Side-chain substitutions in a nanobody designed against a CopG family regulator

The starting design was a 126-residue nanobody (VHH) that had no reliably predicted position on its target, a bacterial CopG family transcriptional regulator, or possibly one domain of it. No binding was measured, and every structure and effect described here is a prediction.

Target sequence: MGERKFKQSDYMSLQLMEIESFRMALSHQSEENVSFQDAVVLWIAQGYADEFRTQYMKNKGEAEPATA

Starting nanobody sequence: QVQLVESGGGPVEAGGSLRLSCAASGRTADIDAMAWFRQAPGKEREFLSVLRSFSSFPSIADSVKGRFTMSRDPAKITVYLQMNGLKPEDTAVYYCAAVDGRRLRGLTSPEDFDDWGQGTQVTVSS

The predicted pose of the binder on its target:
Amino acid sequence: MGERKFKQSDYMSLQLMEIESFRMALSHQSEENVSFQDAVVLWIAQGYADEFRTQYMKNKGEAEPATA
Amino acid sequence: QVQLVESGGGPVEAGGSLRLSCAASGRTADIDAMAWFRQAPGKEREFLSVLRSFSSFPSIADSVKGRFTMSRDPAKITVYLQMNGLKPEDTAVYYCAAVDGRRLRGLTSPEDFDDWGQGTQVTVSS
Repeated sequence: MGERKFKQSDYMSLQLMEIESFRMALSHQSEENVSFQDAVVLWIAQGYADEFRTQYMKNKGEAEPATA
Repeated sequence: QVQLVESGGGPVEAGGSLRLSCAASGRTADIDAMAWFRQAPGKEREFLSVLRSFSSFPSIADSVKGRFTMSRDPAKITVYLQMNGLKPEDTAVYYCAAVDGRRLRGLTSPEDFDDWGQGTQVTVSS
């Protein structure tokens, strides 16, 4: 597989990893298994999705459009 | 319930670097986030960065973006503030803060945090 540079794929991969970490933390704190779907809902509702986007764009310079 | 101890401050020349550490002890299992603030003489505490316990991506204040980074050693319940390109304007007491339990806010105000360290002085000479 050749190198493929997709700004959107890096964004998605990194955010999914963050959401999974969030899900595990929620499950630990509640002593119940929190589904990934429920974690996504809370991720958005608690504003983490917006915060992640803001910090990601700061690190990437925000000026370049995605190529994929 | 959580004790925070900052270290790594001191005098440094302009353009230099420092790495601050904040070690947490006590009831650390409940920590939801840890943050860095600073306070220059005669000013209010200024938010610098925050890292939630589940996250590897800190939120960094615009005023220090590109110069300061925050990281964590999860094995030691320790957070770090790496400060590069220091300027005399960075002279301040640097504080570590923590909050327990799940929080719905962005955690950028001093009122958002329950536990505070004693602070470590950073003095940047020109």

Residues were numbered sequentially along each chain, without an antibody numbering scheme. In each round, a script made substitutions in the binding loops (CDRs) of the template, meaning the best design so far, and the variant was compared with that template.

Round 1 made R52E and S56K in CDR2, where neither Arg52 nor Ser56 had an assignable target contact. According to the structural model, the pair decreased binding. Reversing one charge and adding another left the placement uncertain, and the starting design remained the template.

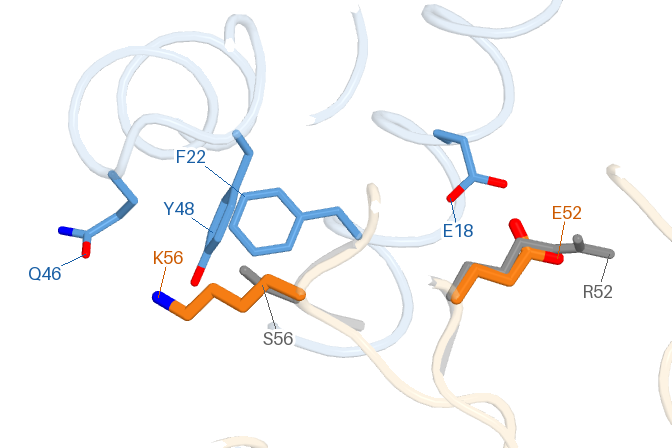
R52E and S56K near target Glu18, Phe22, Gln46 and Tyr48, with the old binder laid onto the new pose, old side chains gray, new ones orange and target residues blue. Dashes in these pictures mark polar contacts in a single prediction; the description keeps to bonds found in a majority of the models.

Round 2 combined P58H in CDR2 with R102Y in CDR3, replacing two residues without known partners. In the prediction, the mutant looked like a step backward and was dropped. The two aromatic rings gave no dependable pose from which to read a cause.

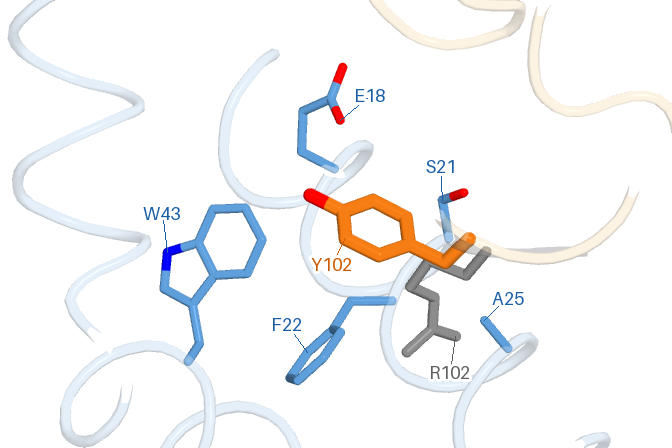
R102Y near target Glu18, Ser21, Phe22, Ala25 and Trp43, with the old binder laid onto the new pose.

Round 3 introduced F54L and S59L in CDR2, where the contacts of Phe54 and Ser59 were undefined. Modelled against the target, this variant showed a loss in affinity. Two leucines, although suited to nonpolar packing, did not settle the nanobody on a site, and neither was kept.

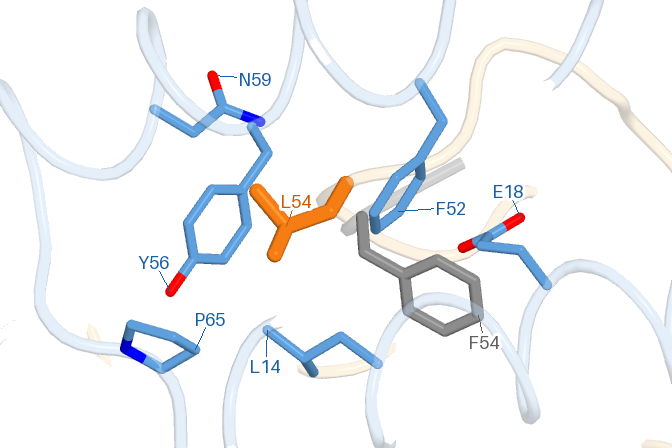
F54L near target Leu14, Glu18, Phe52 and Tyr56, with the old binder superposed on the new pose.

Round 4 paired F54I with G106R in CDR3, where Gly106 likewise had no established partner. The predicted binding outcome, relative to the template, was a loss. The variant, with a branched side chain in one loop and an added positive charge in the other, remained unplaced and was discarded.

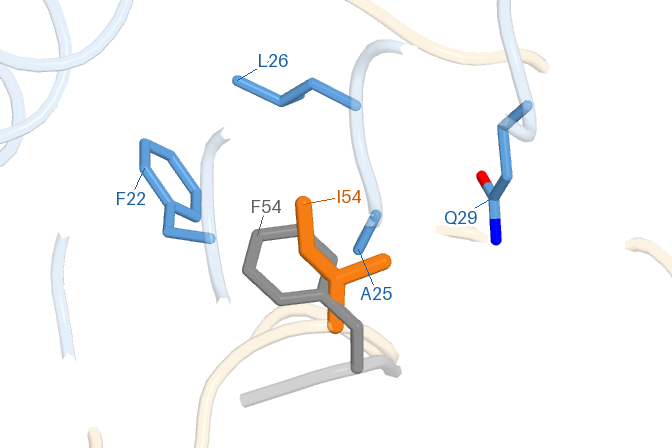
F54I near target Phe22, Ala25, Leu26 and Gln29, with the old binder laid onto the new pose.

Round 5 made R52M and L104K, in effect moving a positive charge from CDR2 to CDR3, at positions with no resolved contacts. Taken as a pair, these appeared to disfavor binding in the model. No clear interface emerged, and the template was unchanged.

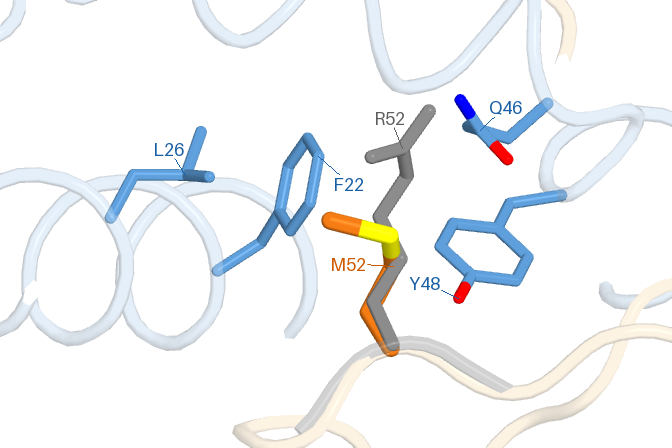
R52M near target Phe22, Leu26, Gln46 and Tyr48, with the old binder overlaid on the new pose.

Round 6 returned to Phe54 and Ser56, both without defined contacts, with F54Y and S56R. The combination was a predicted loss for binding and was set aside. A hydroxyl on the ring and a long cationic neighbor left the pose in doubt.

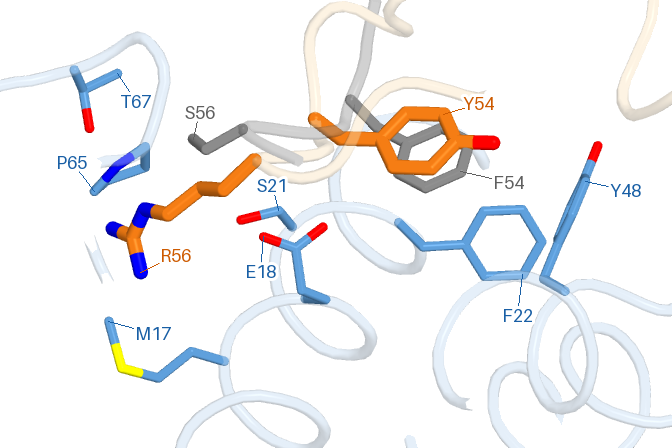
F54Y and S56R with target Met17, Glu18, Ser21, Phe22 and Tyr48.

Round 7 placed β-branched side chains in CDR2 through R52T and S56I, again replacing residues with no known contacts. According to the model, the pair weakened binding, and it was not retained. The placement was too uncertain to suggest why.

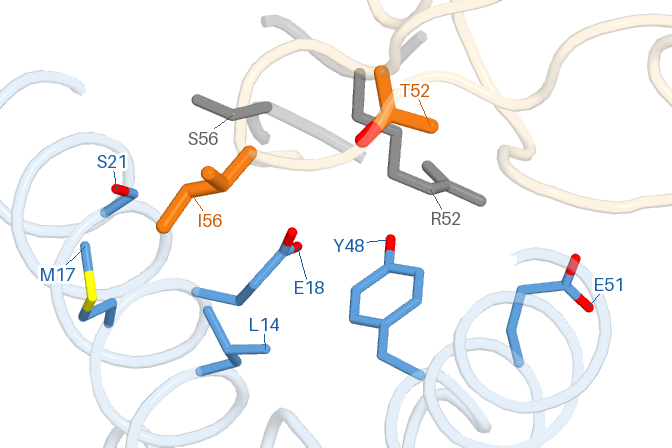
R52T and S56I with target Leu14, Met17, Glu18, Tyr48 and Glu51.

Round 8 removed two CDR2 aromatic rings of undetermined role with F54L and F57V. The modelled mutant looked like a step backward, so both phenylalanines stayed. Smaller side chains offer less surface to bury, but no credible pose was available to support that explanation.

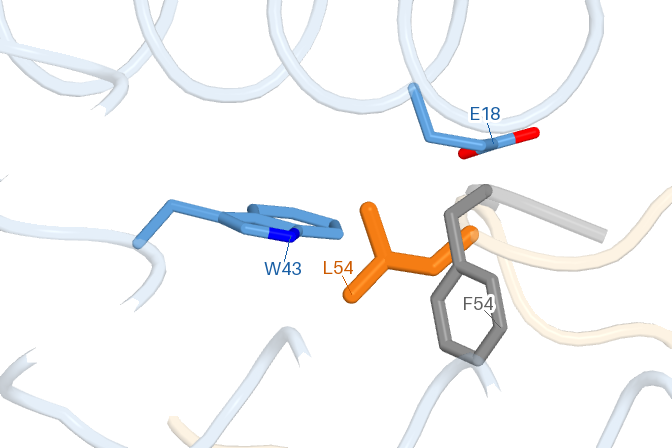
F54L near target Glu18 and Trp43, with the old binder laid onto the new pose.

Round 9 made G106L alone, at a CDR3 glycine with no assignable contact. Evaluated against the target, the variant gave a computed loss in affinity and was dropped. The added nonpolar bulk did not anchor the nanobody.

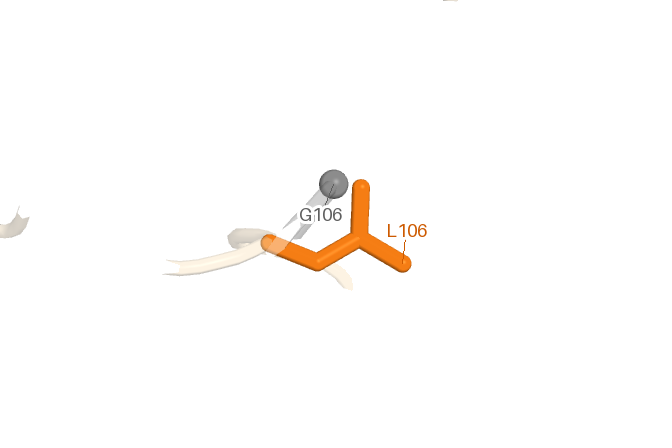
G106L, with no target residue close enough to be drawn.

Round 10 gave the same glycine just a methyl group, through G106A. Compared with the template, the predicted outcome was a loss. The pose was again unresolved and offered no explanation, and Gly106 stayed.

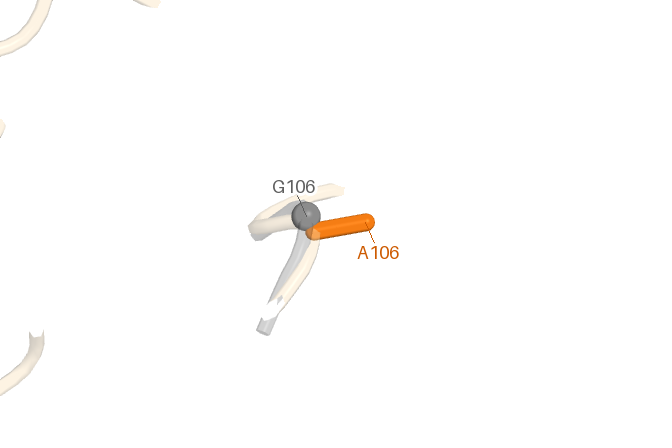
G106A, with the old binder laid onto the new pose and no target residue near enough to show.

Round 11 combined F54I and S59N, at CDR2 positions whose partners were still unknown. Together they appeared to disfavor binding in the prediction. The variant found no convincing placement, and the starting design continued as the template.

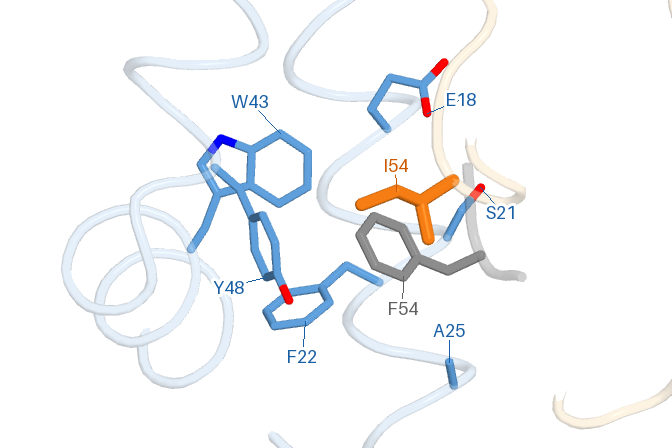
F54I with target Glu18, Ser21, Phe22, Ala25, Trp43 and Tyr48.

Round 12 made F54W and S56N, replacing two CDR2 residues with no defined contacts. The pair was a predicted gain for binding and became the template. The nanobody now had a credible pose, in which Trp54 packed against target Phe22, Ala25, Trp43 and Tyr48, and Asn56 formed a backbone hydrogen bond with target Glu18. The broad indole ring probably suited this aromatic patch between helices, although the round did not separate the two substitutions.

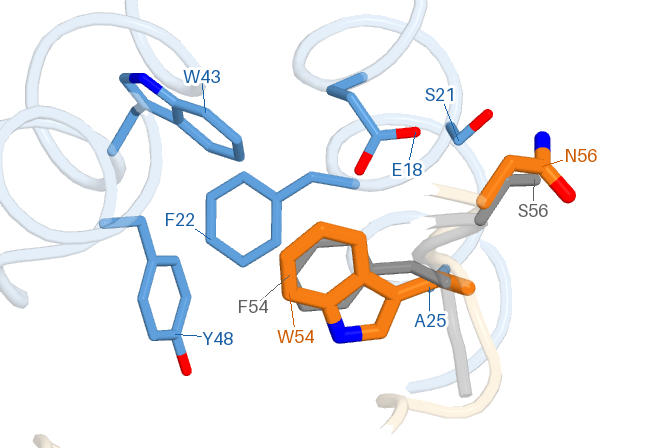
F54W and S56N with target Glu18, Ser21, Phe22, Ala25, Trp43 and Tyr48.

Round 13 made R102H and T108K in CDR3. Arg102 had only grazed target Phe22, Leu26 and Gln46, and Thr108 had no persistent contact. According to the structural model, the pair increased binding, and both were carried forward. The pose shifted, with His102 resting against target Gln29 and Lys108 forming a salt bridge with target Glu51, while binder Arg52 lost its own bridge to that glutamate. Binder Ser59 gained a hydrogen bond to Glu51, Trp54 reached target Ser21, and Leu104 packed against target Phe22. The benefit may have come from this wider reseating as much as from either new side chain.

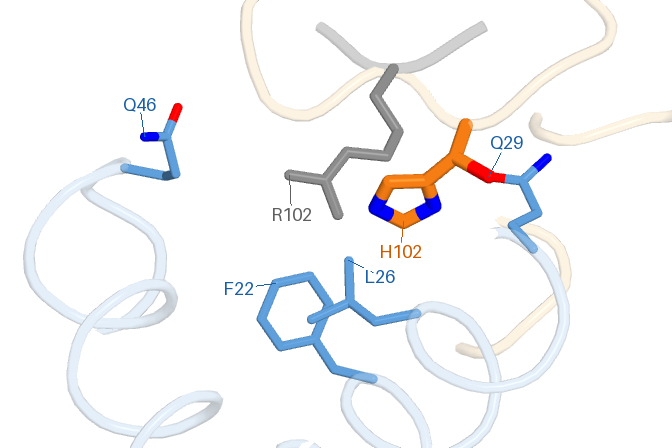
R102H with target Phe22, Leu26, Gln29 and Gln46.

Round 14 tried G106L on the current template, in which Gly106 made no lasting contact. The mutant looked like an improvement in the prediction and was adopted. Leu106 packed against target Tyr48 and Glu51, plausibly covering surface that glycine had left open. The same substitution had fared worse in round 9, which suggested that it helped only once the nanobody was seated with this surface in reach.

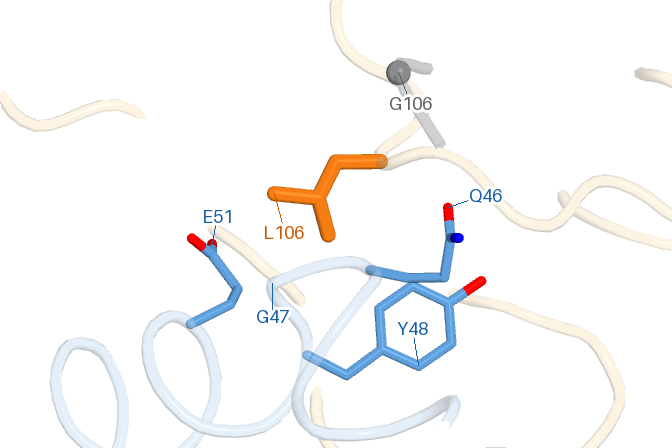
G106L with target Gln46, Gly47, Tyr48 and Glu51.

Round 15 made W54F, restoring the original residue where Trp54 lay against target Ser21, Phe22, Ala25, Trp43 and Tyr48. Modelled against the target, the variant showed a loss in affinity, and tryptophan was retained. Phe54 kept Ser21, Phe22 and Trp43 but no longer reached Ala25 or Tyr48. New contacts from binder Leu51, Asn56 and Phe57 to Ala63 and Ala66 in the target's C-terminal tail did not compensate. This single substitution isolated the value of tryptophan, whose larger ring apparently spanned the patch better.

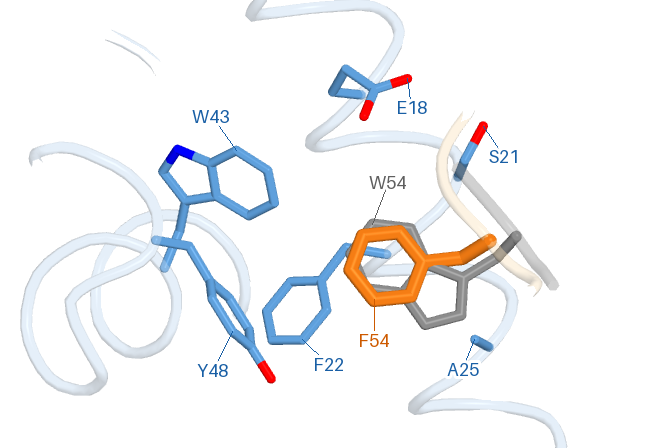
W54F with target Glu18, Ser21, Phe22, Ala25, Trp43 and Tyr48.

Round 16 replaced two charged CDR3 residues through D100T and R105N. Asp100 had no stable contact, and Arg105 only brushed target Gln46 and Tyr48. The predicted outcome against the template was a gain, and both were kept. Thr100 stayed clear of the target, and Asn105 was as marginal as the arginine. Elsewhere, binder Leu51 and Asn56 picked up target Ala66, Phe57 exchanged target Leu14 for Gln55, and Arg103 lost a backbone hydrogen bond to target Tyr48. These mixed changes did not clearly explain the result.

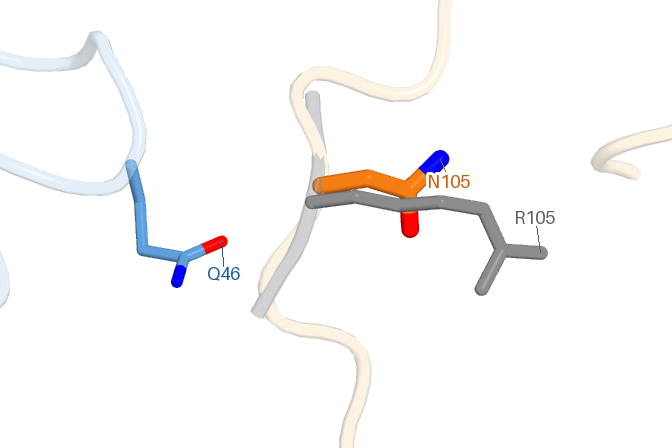
R105N with target Gln46.

Round 17 combined P58S in CDR2 with L104T in CDR3. Pro58 had packed against target Ala66, while Leu104 lay against target Phe22 and Gln46 and made a backbone hydrogen bond to Tyr48. Taken together, the substitutions appeared to disfavor binding in the model and were rejected. Ser58 merely skimmed target Gln55, and Thr104 kept the hydrogen bond but packed against target Leu42 instead. Binder His102 and Asn105 gained backbone hydrogen bonds to target Gln29 and Tyr48, respectively, and Leu106 reached target Gly47. Losing the leucine's contact with Phe22, or the proline's rigidity, may have outweighed these additions.

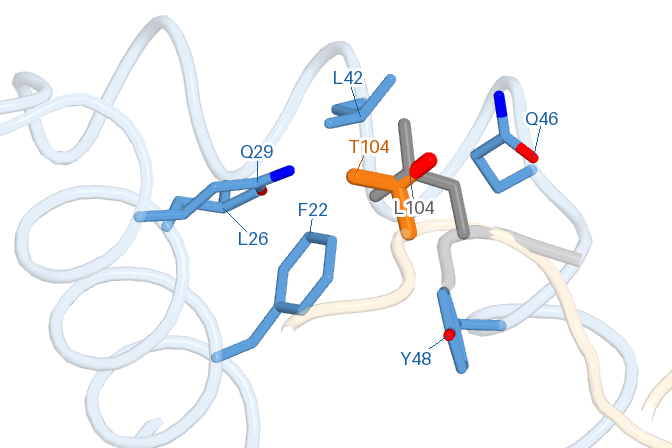
L104T with target Phe22, Leu26, Gln29, Leu42, Gln46 and Tyr48.

Round 18 made V99T and G101R in CDR3, where neither Val99 nor Gly101 touched the target consistently. The pair was a computed gain for binding and became the template. Neither new residue made a persistent contact, and binder Leu51, Asn56 and Phe57 let go of Ala63 and Ala66 in the target's tail. The contacts did not account for the gain, though an indirect effect on loop shape was possible.

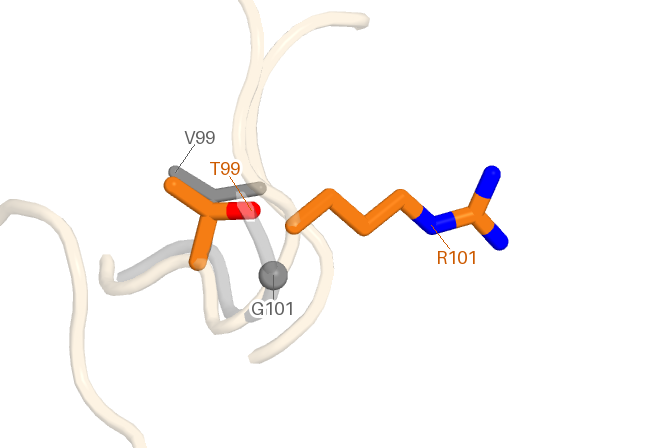
V99T and G101R, with no target residue close enough to be drawn.

Round 19 paired N56Y in CDR2 with L104T in CDR3. Asn56 had a backbone hydrogen bond with target Glu18, and Leu104 had one with target Tyr48 alongside its packing against Phe22 and Gln46. According to the structural model, the pair decreased binding, and the template stood. Tyr56 kept its bond, packed against target Met17 and Glu18, and added a backbone bond to Ala66. Binder Leu51 and Phe57 also reached the tail, and Trp54 gained a backbone bond to target Ser21. Thr104 retained Gln46 and Tyr48, adding a hydrogen bond to the former, but lost Phe22. That loss, shared with round 17, was a plausible cause, although L104T was never tested alone.

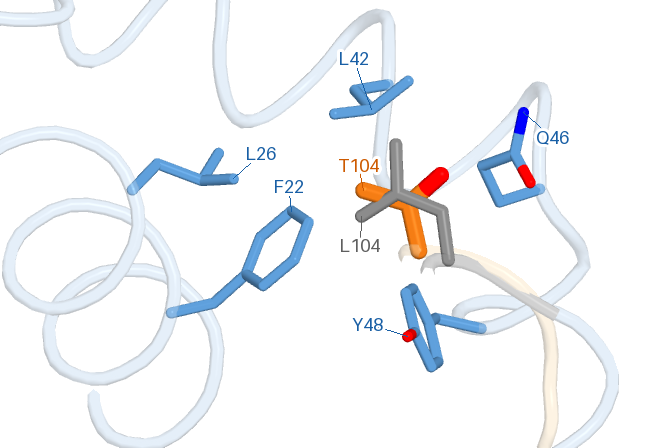
L104T with target Phe22, Leu26, Leu42, Gln46 and Tyr48.

The best design overall was that of round 18, carrying F54W, S56N, V99T, D100T, G101R, R102H, R105N, G106L and T108K. It was predicted to bind far better than the starting design, through a well-defined interface.

Final nanobody sequence: QVQLVESGGGPVEAGGSLRLSCAASGRTADIDAMAWFRQAPGKEREFLSVLRSWSNFPSIADSVKGRFTMSRDPAKITVYLQMNGLKPEDTAVYYCAATTRHRLNLLKSPEDFDDWGQGTQVTVSS

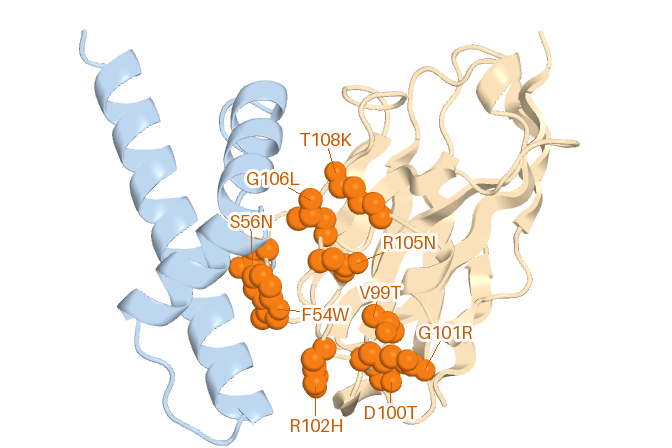
The whole final complex, with the target pale blue, the binder pale orange and side chains differing from the start as orange spheres.

The predictions favored a binder that covered the aromatic patch on the target's helices with large nonpolar side chains. Binder Trp54 lay against target Ser21, Phe22, Ala25, Trp43 and Tyr48, and Leu106 against Tyr48 and Glu51, each choice supported by a single substitution. Binder Leu104 packed against target Phe22 and Gln46 and made a backbone bond to Tyr48, while Phe57 covered target Leu14, Glu18 and Phe52.

Around this core, the models favored complementary charges and hydrogen bonds, though these were not tested individually. Target Glu51 paired with binder Lys108 and Ser59, Glu18 with Ser55 and Asn56, Gln29 with His102, and Tyr48 with Arg52. The framework extended the interface, with binder Ile60 and Lys65 hydrogen-bonding to target Gln55, and Asp62 forming a salt bridge with target Lys58.

The predictions argued against a smaller side chain at binder position 54 and, less firmly, against a short polar one at 104. Contacts with the target's C-terminal tail were a poor guide, since they appeared in both better and worse variants. What the models favored most clearly was a tryptophan on the aromatic patch, with a leucine added beside target Tyr48 once the pose was established.